# Mutating a minibinder against a bacterial anti-sigma factor antagonist

A lysine on a short loop stood out among the mostly hydrophobic, helical residues of the site examined here. The target was a bacterial anti-sigma factor antagonist, and the starting design was a 75-residue minibinder.

Target sequence: MRFEIENKDDGVILHLEDKIIGDGATQLKNIFEELIDSGIRWIIIDLADVPLMDSSAIGSIIMAYLKIKERNGKLVLLYAQKSILDVLNITKLNTLFEIYDNMQTALKAIESISQNS

Starting binder: MSELFLTQEEYKQLAKMFKKDREFFKAWVELLKEVKDEETVEIIKEILKGLRKAFEEAGDEEGAELAKELLEELQ

This is the structural model for those sequences.
Amino acid sequence: MRFEIENKDDGVILHLEDKIIGDGATQLKNIFEELIDSGIRWIIIDLADVPLMDSSAIGSIIMAYLKIKERNGKLVLLYAQKSILDVLNITKLNTLFEIYDNMQTALKAIESISQNS
Amino acid sequence: MSELFLTQEEYKQLAKMFKKDREFFKAWVELLKEVKDEETVEIIKEILKGLRKAFEEAGDEEGAELAKELLEELQ
């Protein structure tokens, strides 16, 4: 797995690339732990270049979502591909996660949190 | 109204995935405990009933017990 962190004032856009399976899922978990420990208030996960995630990678997203929600933050998904959407649909995570197909829409969703802080 | 129930094949696939990755199932369970919306809670209860049956049919007694315990916590 490859990644790039695009830092913003109080959050990050996490650009992920390649399939996230096995050791890649562990790497993703560690990235989330570091980001959340740094005190950010929101994460946008850019999945445009991620063709596949295993269940451990999706579980890492769940745990990050819960941790950031505890501090009144927000985590959203952007550009999730069909294979990832299928897992989210069968697990009904699609009813709990905010999933966007447009960067500006995702940024507007995060902006509402900044106004309420 | 959207259809929120899974097919029998979908429950079977979900039970297989949760048996293969019990940590993912536990994470999914922890997320469900944070749901406060009454309508969503009722959907989750129906999913857990279907999962419990699918775990039982697959011989996954541990999965069936976890699903039962979560159902009791959501009462």

All structures and binding effects were computed, and confirming them would take experiments. Each design was compared with the parent sequence, meaning the best one found up to that point. Mutations always refer to the binder. The starting design could not be placed reliably on the target.

## D21A

D21A, which removed a carboxylate from a binder loop, scored below the parent sequence. Neither model had a dependable binding mode, so contacts could not explain the difference.

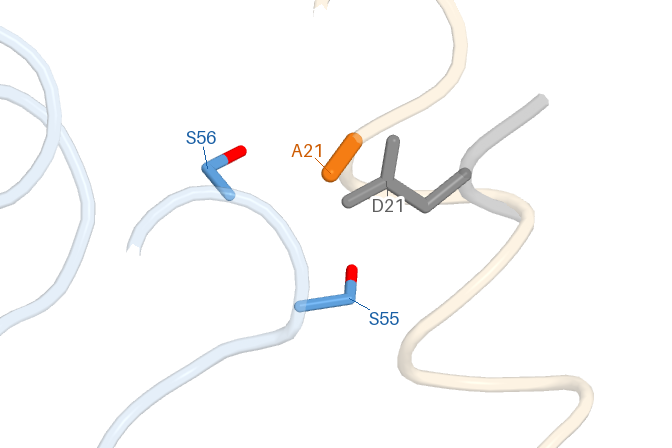
D21A is shown near target S55 and S56, with the old side chain gray, the new one orange and target residues blue. These views use one predicted model apiece and draw its polar contacts as dashes; the description keeps to bonds found in a majority of the models.

## F24L

Predicted binding was reduced by F24L in the binder's second helix. Leucine kept the hydrophobic character but gave up the aromatic ring, and the placement stayed uncertain.

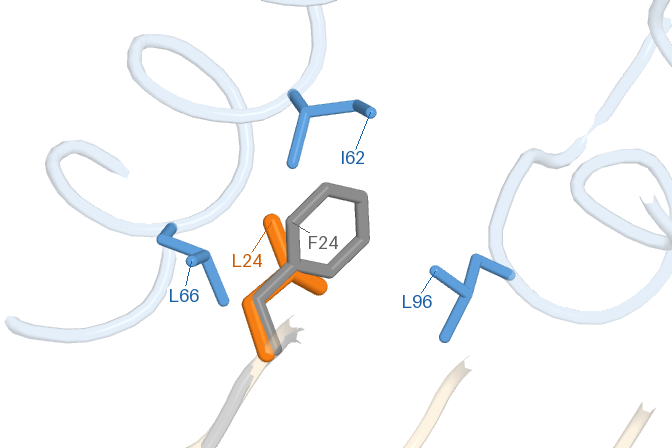
F24L is shown with target I62, L66 and L96, the old binder overlaid on the new pose.

## F24H

F24H also underperformed in silico. Histidine offered a smaller, more polar ring, suggesting that aromaticity alone was insufficient, although no reliable pose supported this reading.

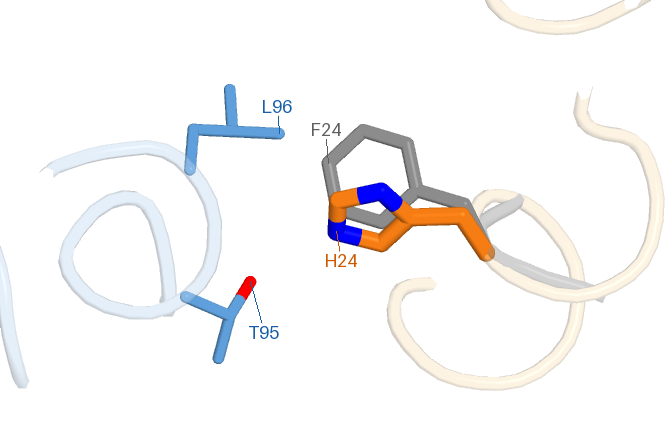
F24H is shown with target T95 and L96, the old binder overlaid on the new pose.

## E10I and D21L

Together, E10I in the first helix and D21L came out behind in the prediction. Both exchanged an acid for a hydrophobic side chain, and the interface remained undefined.

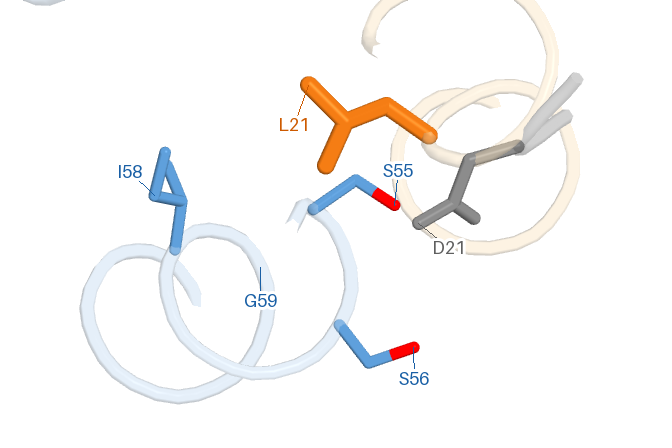
D21L is shown beside target S55, S56, I58 and G59.

## E3R and F24E

Predicted affinity decreased with E3R and F24E. One reversed a charge near the N-terminus and the other replaced a ring with an acid, but the unsettled model implicated neither in particular.

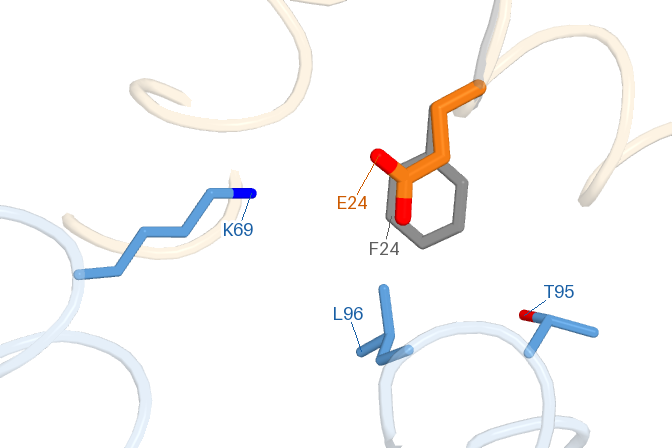
F24E is shown with target K69, T95 and L96, the old binder overlaid on the new pose.

## E30Y

E30Y left predicted binding essentially unchanged. Adding this ring to the second helix did not settle the binder's position, and the mutation was not kept.

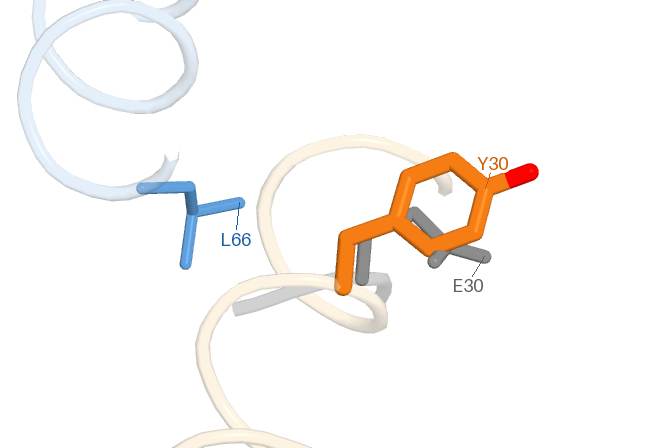
E30Y is shown near target L66.

## A27Y

A27Y scored below the parent sequence. It greatly enlarged a side chain on the second helix, but the pose was too uncertain to reveal a cause.

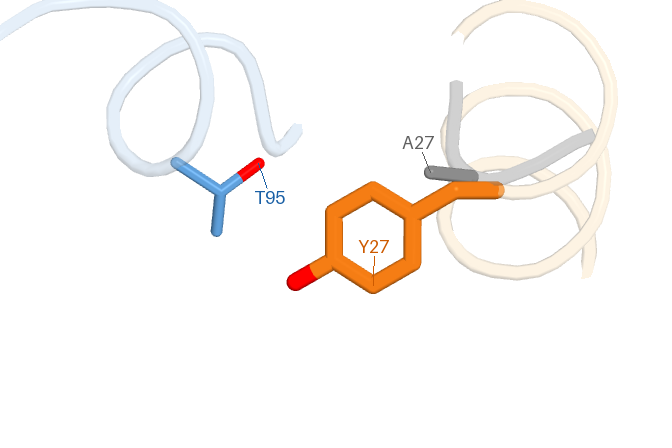
A27Y is shown with target T95, the old binder overlaid on the new pose.

## L14G and E30N

The combination of L14G and E30N underperformed in silico, again without a trustworthy pose. Glycine may have destabilized the first helix, though its effect could not be separated from that of asparagine.

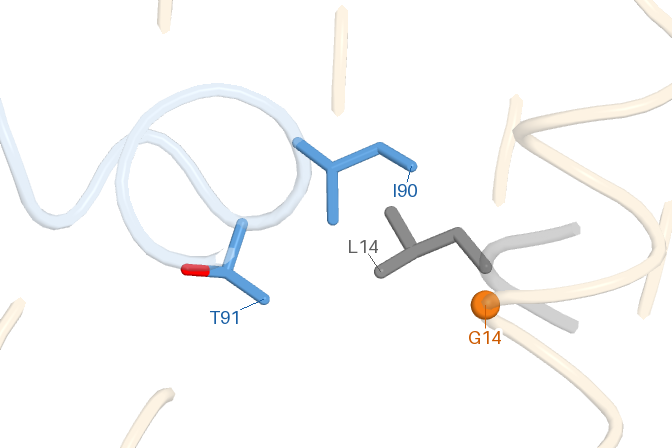
L14G is shown near target I90 and T91.

## F5E

F5E, in the N-terminal loop, improved predicted binding and was carried forward. A defined pose emerged, in which E5 only grazed target K92. An acid might suit the vicinity of that lysine, but so slight a contact hardly explained the gain.

Binder D21 now hydrogen-bonded to target S55, while binder F24 lay against target S55, I58, G59, I62, T91 and L93.

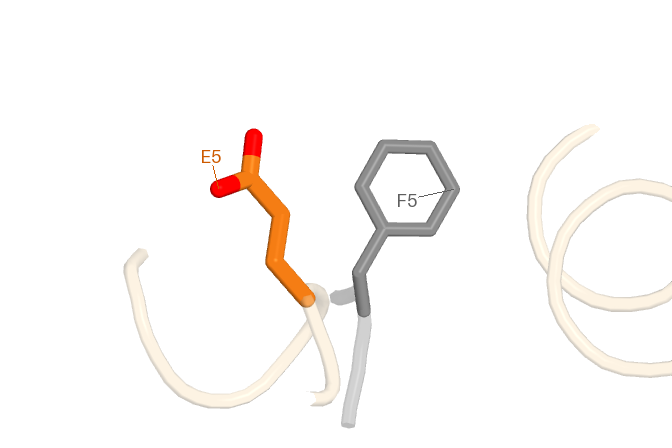
F5E is shown with no target residue close enough to be drawn.

## E30I

With E30I, predicted affinity stayed about level, and the parent sequence was retained. Glutamate had only brushed target L66, whereas isoleucine packed against it. The added hydrophobic contact apparently counted for little.

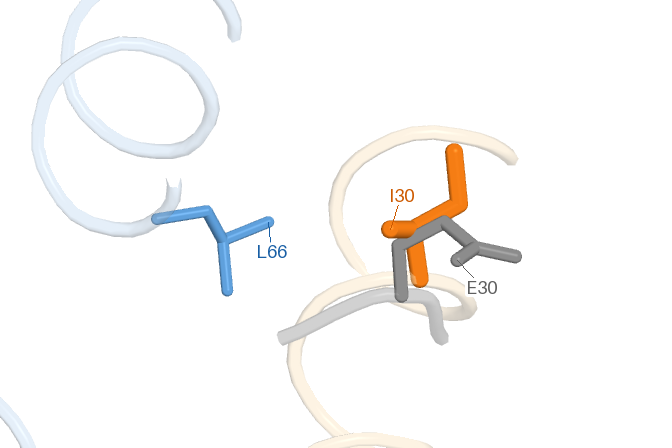
E30I is shown beside target L66.

## E5Y, D21S and F24Q

The design carrying E5Y, D21S and F24Q came out far behind in the prediction and lost its defined pose. It restored a ring at position 5, shortened the hydrogen-bond partner of target S55, and put a polar amide where F24 had covered a largely nonpolar surface. Any of these could have contributed.

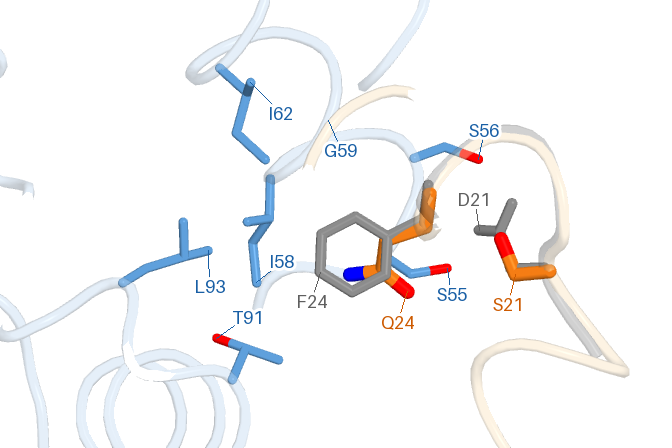
F24Q and D21S are overlaid on the earlier pose, with target residues including S55, S56, I62 and L93.

## F18G and F24T

Predicted affinity decreased sharply with F18G and F24T, and the binder could no longer be placed reliably. Threonine was probably too small and polar to replace the broad packing of F24. F18 had made no persistent target contact, but glycine there may have weakened the first helix.

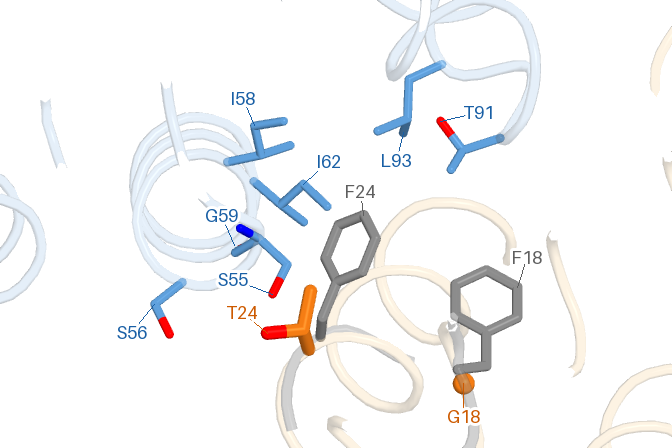
F24T and F18G are overlaid on the earlier pose, with target residues including I58, G59, I62 and T91.

## W28Y

W28Y, in the second helix, scored about level with the parent sequence and was not adopted. Like tryptophan, tyrosine hydrogen-bonded to the backbone of target T91 and packed against L93. It also leaned on T91, while binder F24 lost its contact with that residue. Either ring with a hydrogen-bond donor seemed adequate.

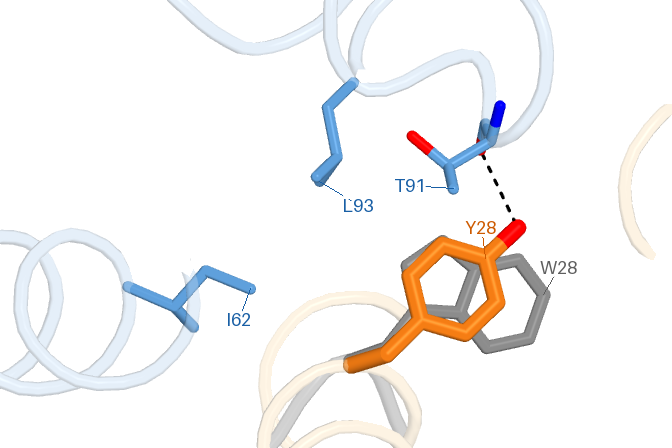
W28Y is shown with target I62, T91 and L93.

## L14Y

L14Y greatly reduced predicted binding. Leucine had rested against target T91, and with tyrosine no dependable pose remained. The larger, hydroxyl-bearing ring probably did not fit this space.

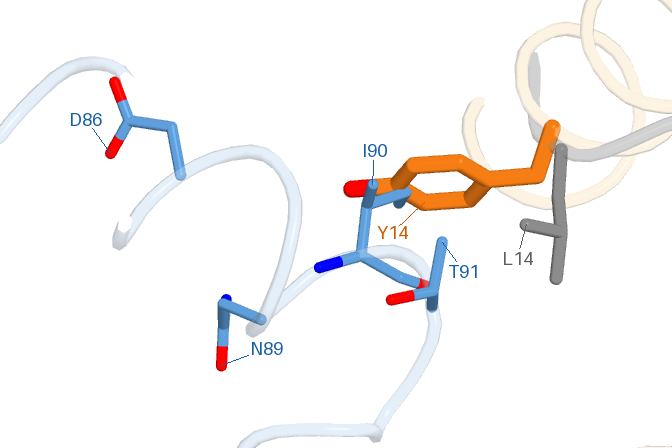
L14Y is overlaid on the earlier pose, with target D86, N89, I90 and T91.

## L6F

L6F outperformed the parent sequence by a wide margin in silico and took its place. From the N-terminal loop, leucine had packed against target K92 alone, whereas phenylalanine reached both T91 and K92. Its broad face plausibly covered more of the threonine and the hydrocarbon stem of the lysine.

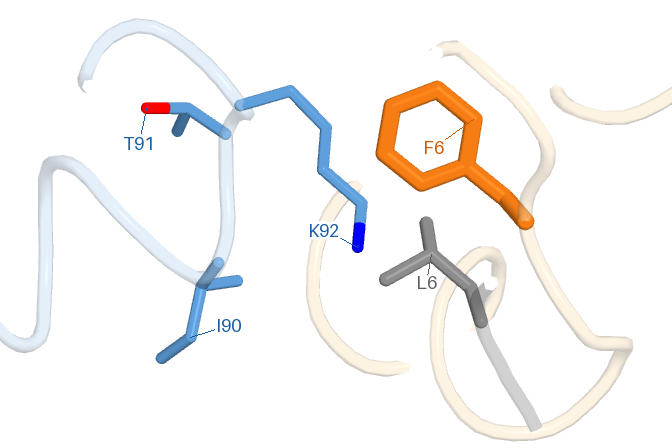
L6F is shown with target I90, T91 and K92.

## A27K, E34Y and K36F

Predicted affinity increased with A27K, E34Y and K36F, and all three were kept. Alanine had touched target I62, whereas K27 lay along G59 and M63, presumably using its long aliphatic portion. Y34 preserved glutamate's contacts with target L66 and K69 and added Y65, a reasonable neighbor for a ring. Position 36, in a loop, had no lasting target contact before or after.

Elsewhere, binder M17 gained packing against target V87 and F24 against G59, while binder L31 lost contact with L93. The gain could not be assigned to any one mutation.

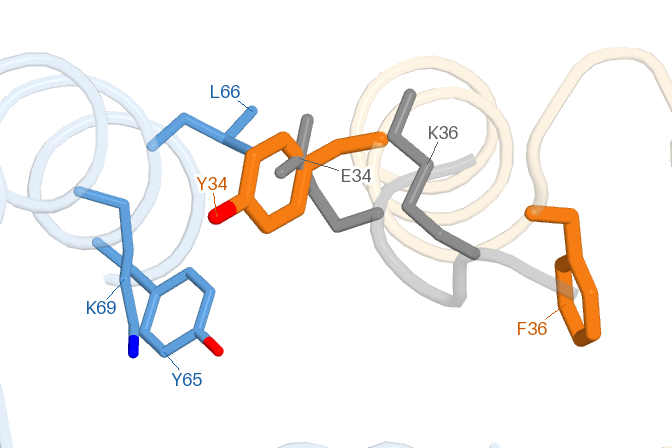
E34Y and K36F are shown with target Y65, L66 and K69.

## L4M and Q75N

L4M with Q75N came out ahead in the prediction, and both were retained. Leucine had contacted target K92, and the longer, flexible methionine reached L96 as well. The C-terminal residue made no consistent contact in either form, so L4M was the likelier contributor, although it was not tested alone.

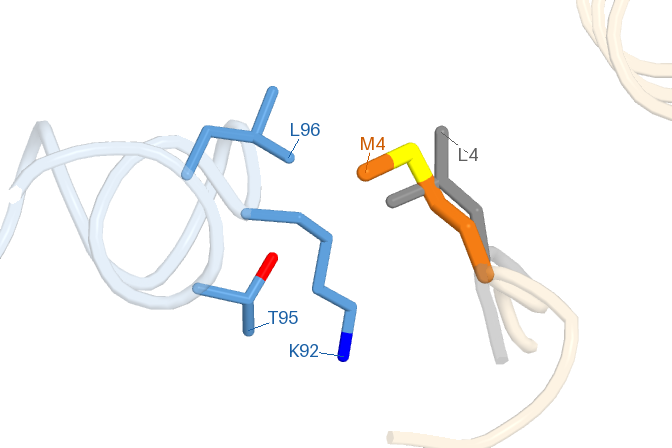
L4M is shown with target K92, T95 and L96.

## The resulting binder

The best design combined L4M, F5E, L6F, A27K, E34Y, K36F and Q75N. It scored far above the starting design and had a confidently predicted interface.

Final sequence: MSEMEFTQEEYKQLAKMFKKDREFFKKWVELLKYVFDEETVEIIKEILKGLRKAFEEAGDEEGAELAKELLEELN

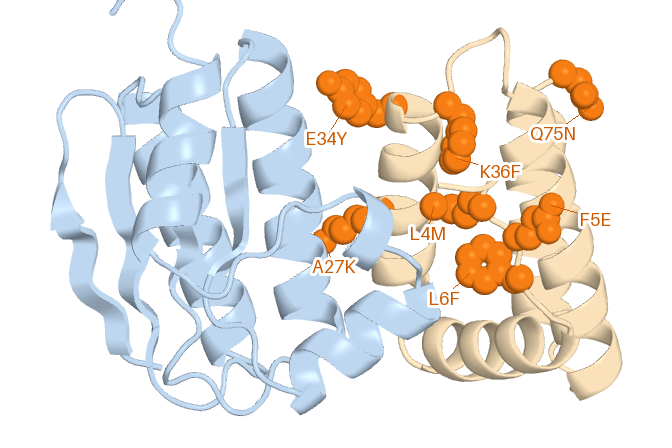
The whole complex is shown with the target pale blue, the binder pale orange and side chains that differ from the start as orange spheres.

## What the predictions favored

The predictions favored a binder that surrounded target T91 and K92. Phenylalanine at binder position 6 covered both and gave the largest gain from a single mutation. M4 bridged K92 and L96, and E10 formed a salt bridge with K92. Aliphatic L14 and M17 both touched T91, extending to I90 and V87 respectively. Position 28 accepted tryptophan or tyrosine, each hydrogen-bonding to the T91 backbone.

The second helix supplied broad, mostly hydrophobic packing. F24 spanned target S55, I58, G59, I62 and T91, while L31 met I62, Y65, L66, L96 and F97. Binder K27, Y34 and V35 extended this surface. At its polar edge, D21 hydrogen-bonded to target S55 and the S56 backbone.

Glutamate was preferred to phenylalanine at position 5, whereas hydrophobic replacements at position 30 brought no predicted benefit. The models argued against tyrosine at positions 14 and 27, and against replacing D21 or F24. Every design that altered either of those two fell behind, though several carried other mutations or lacked a reliable pose for comparison.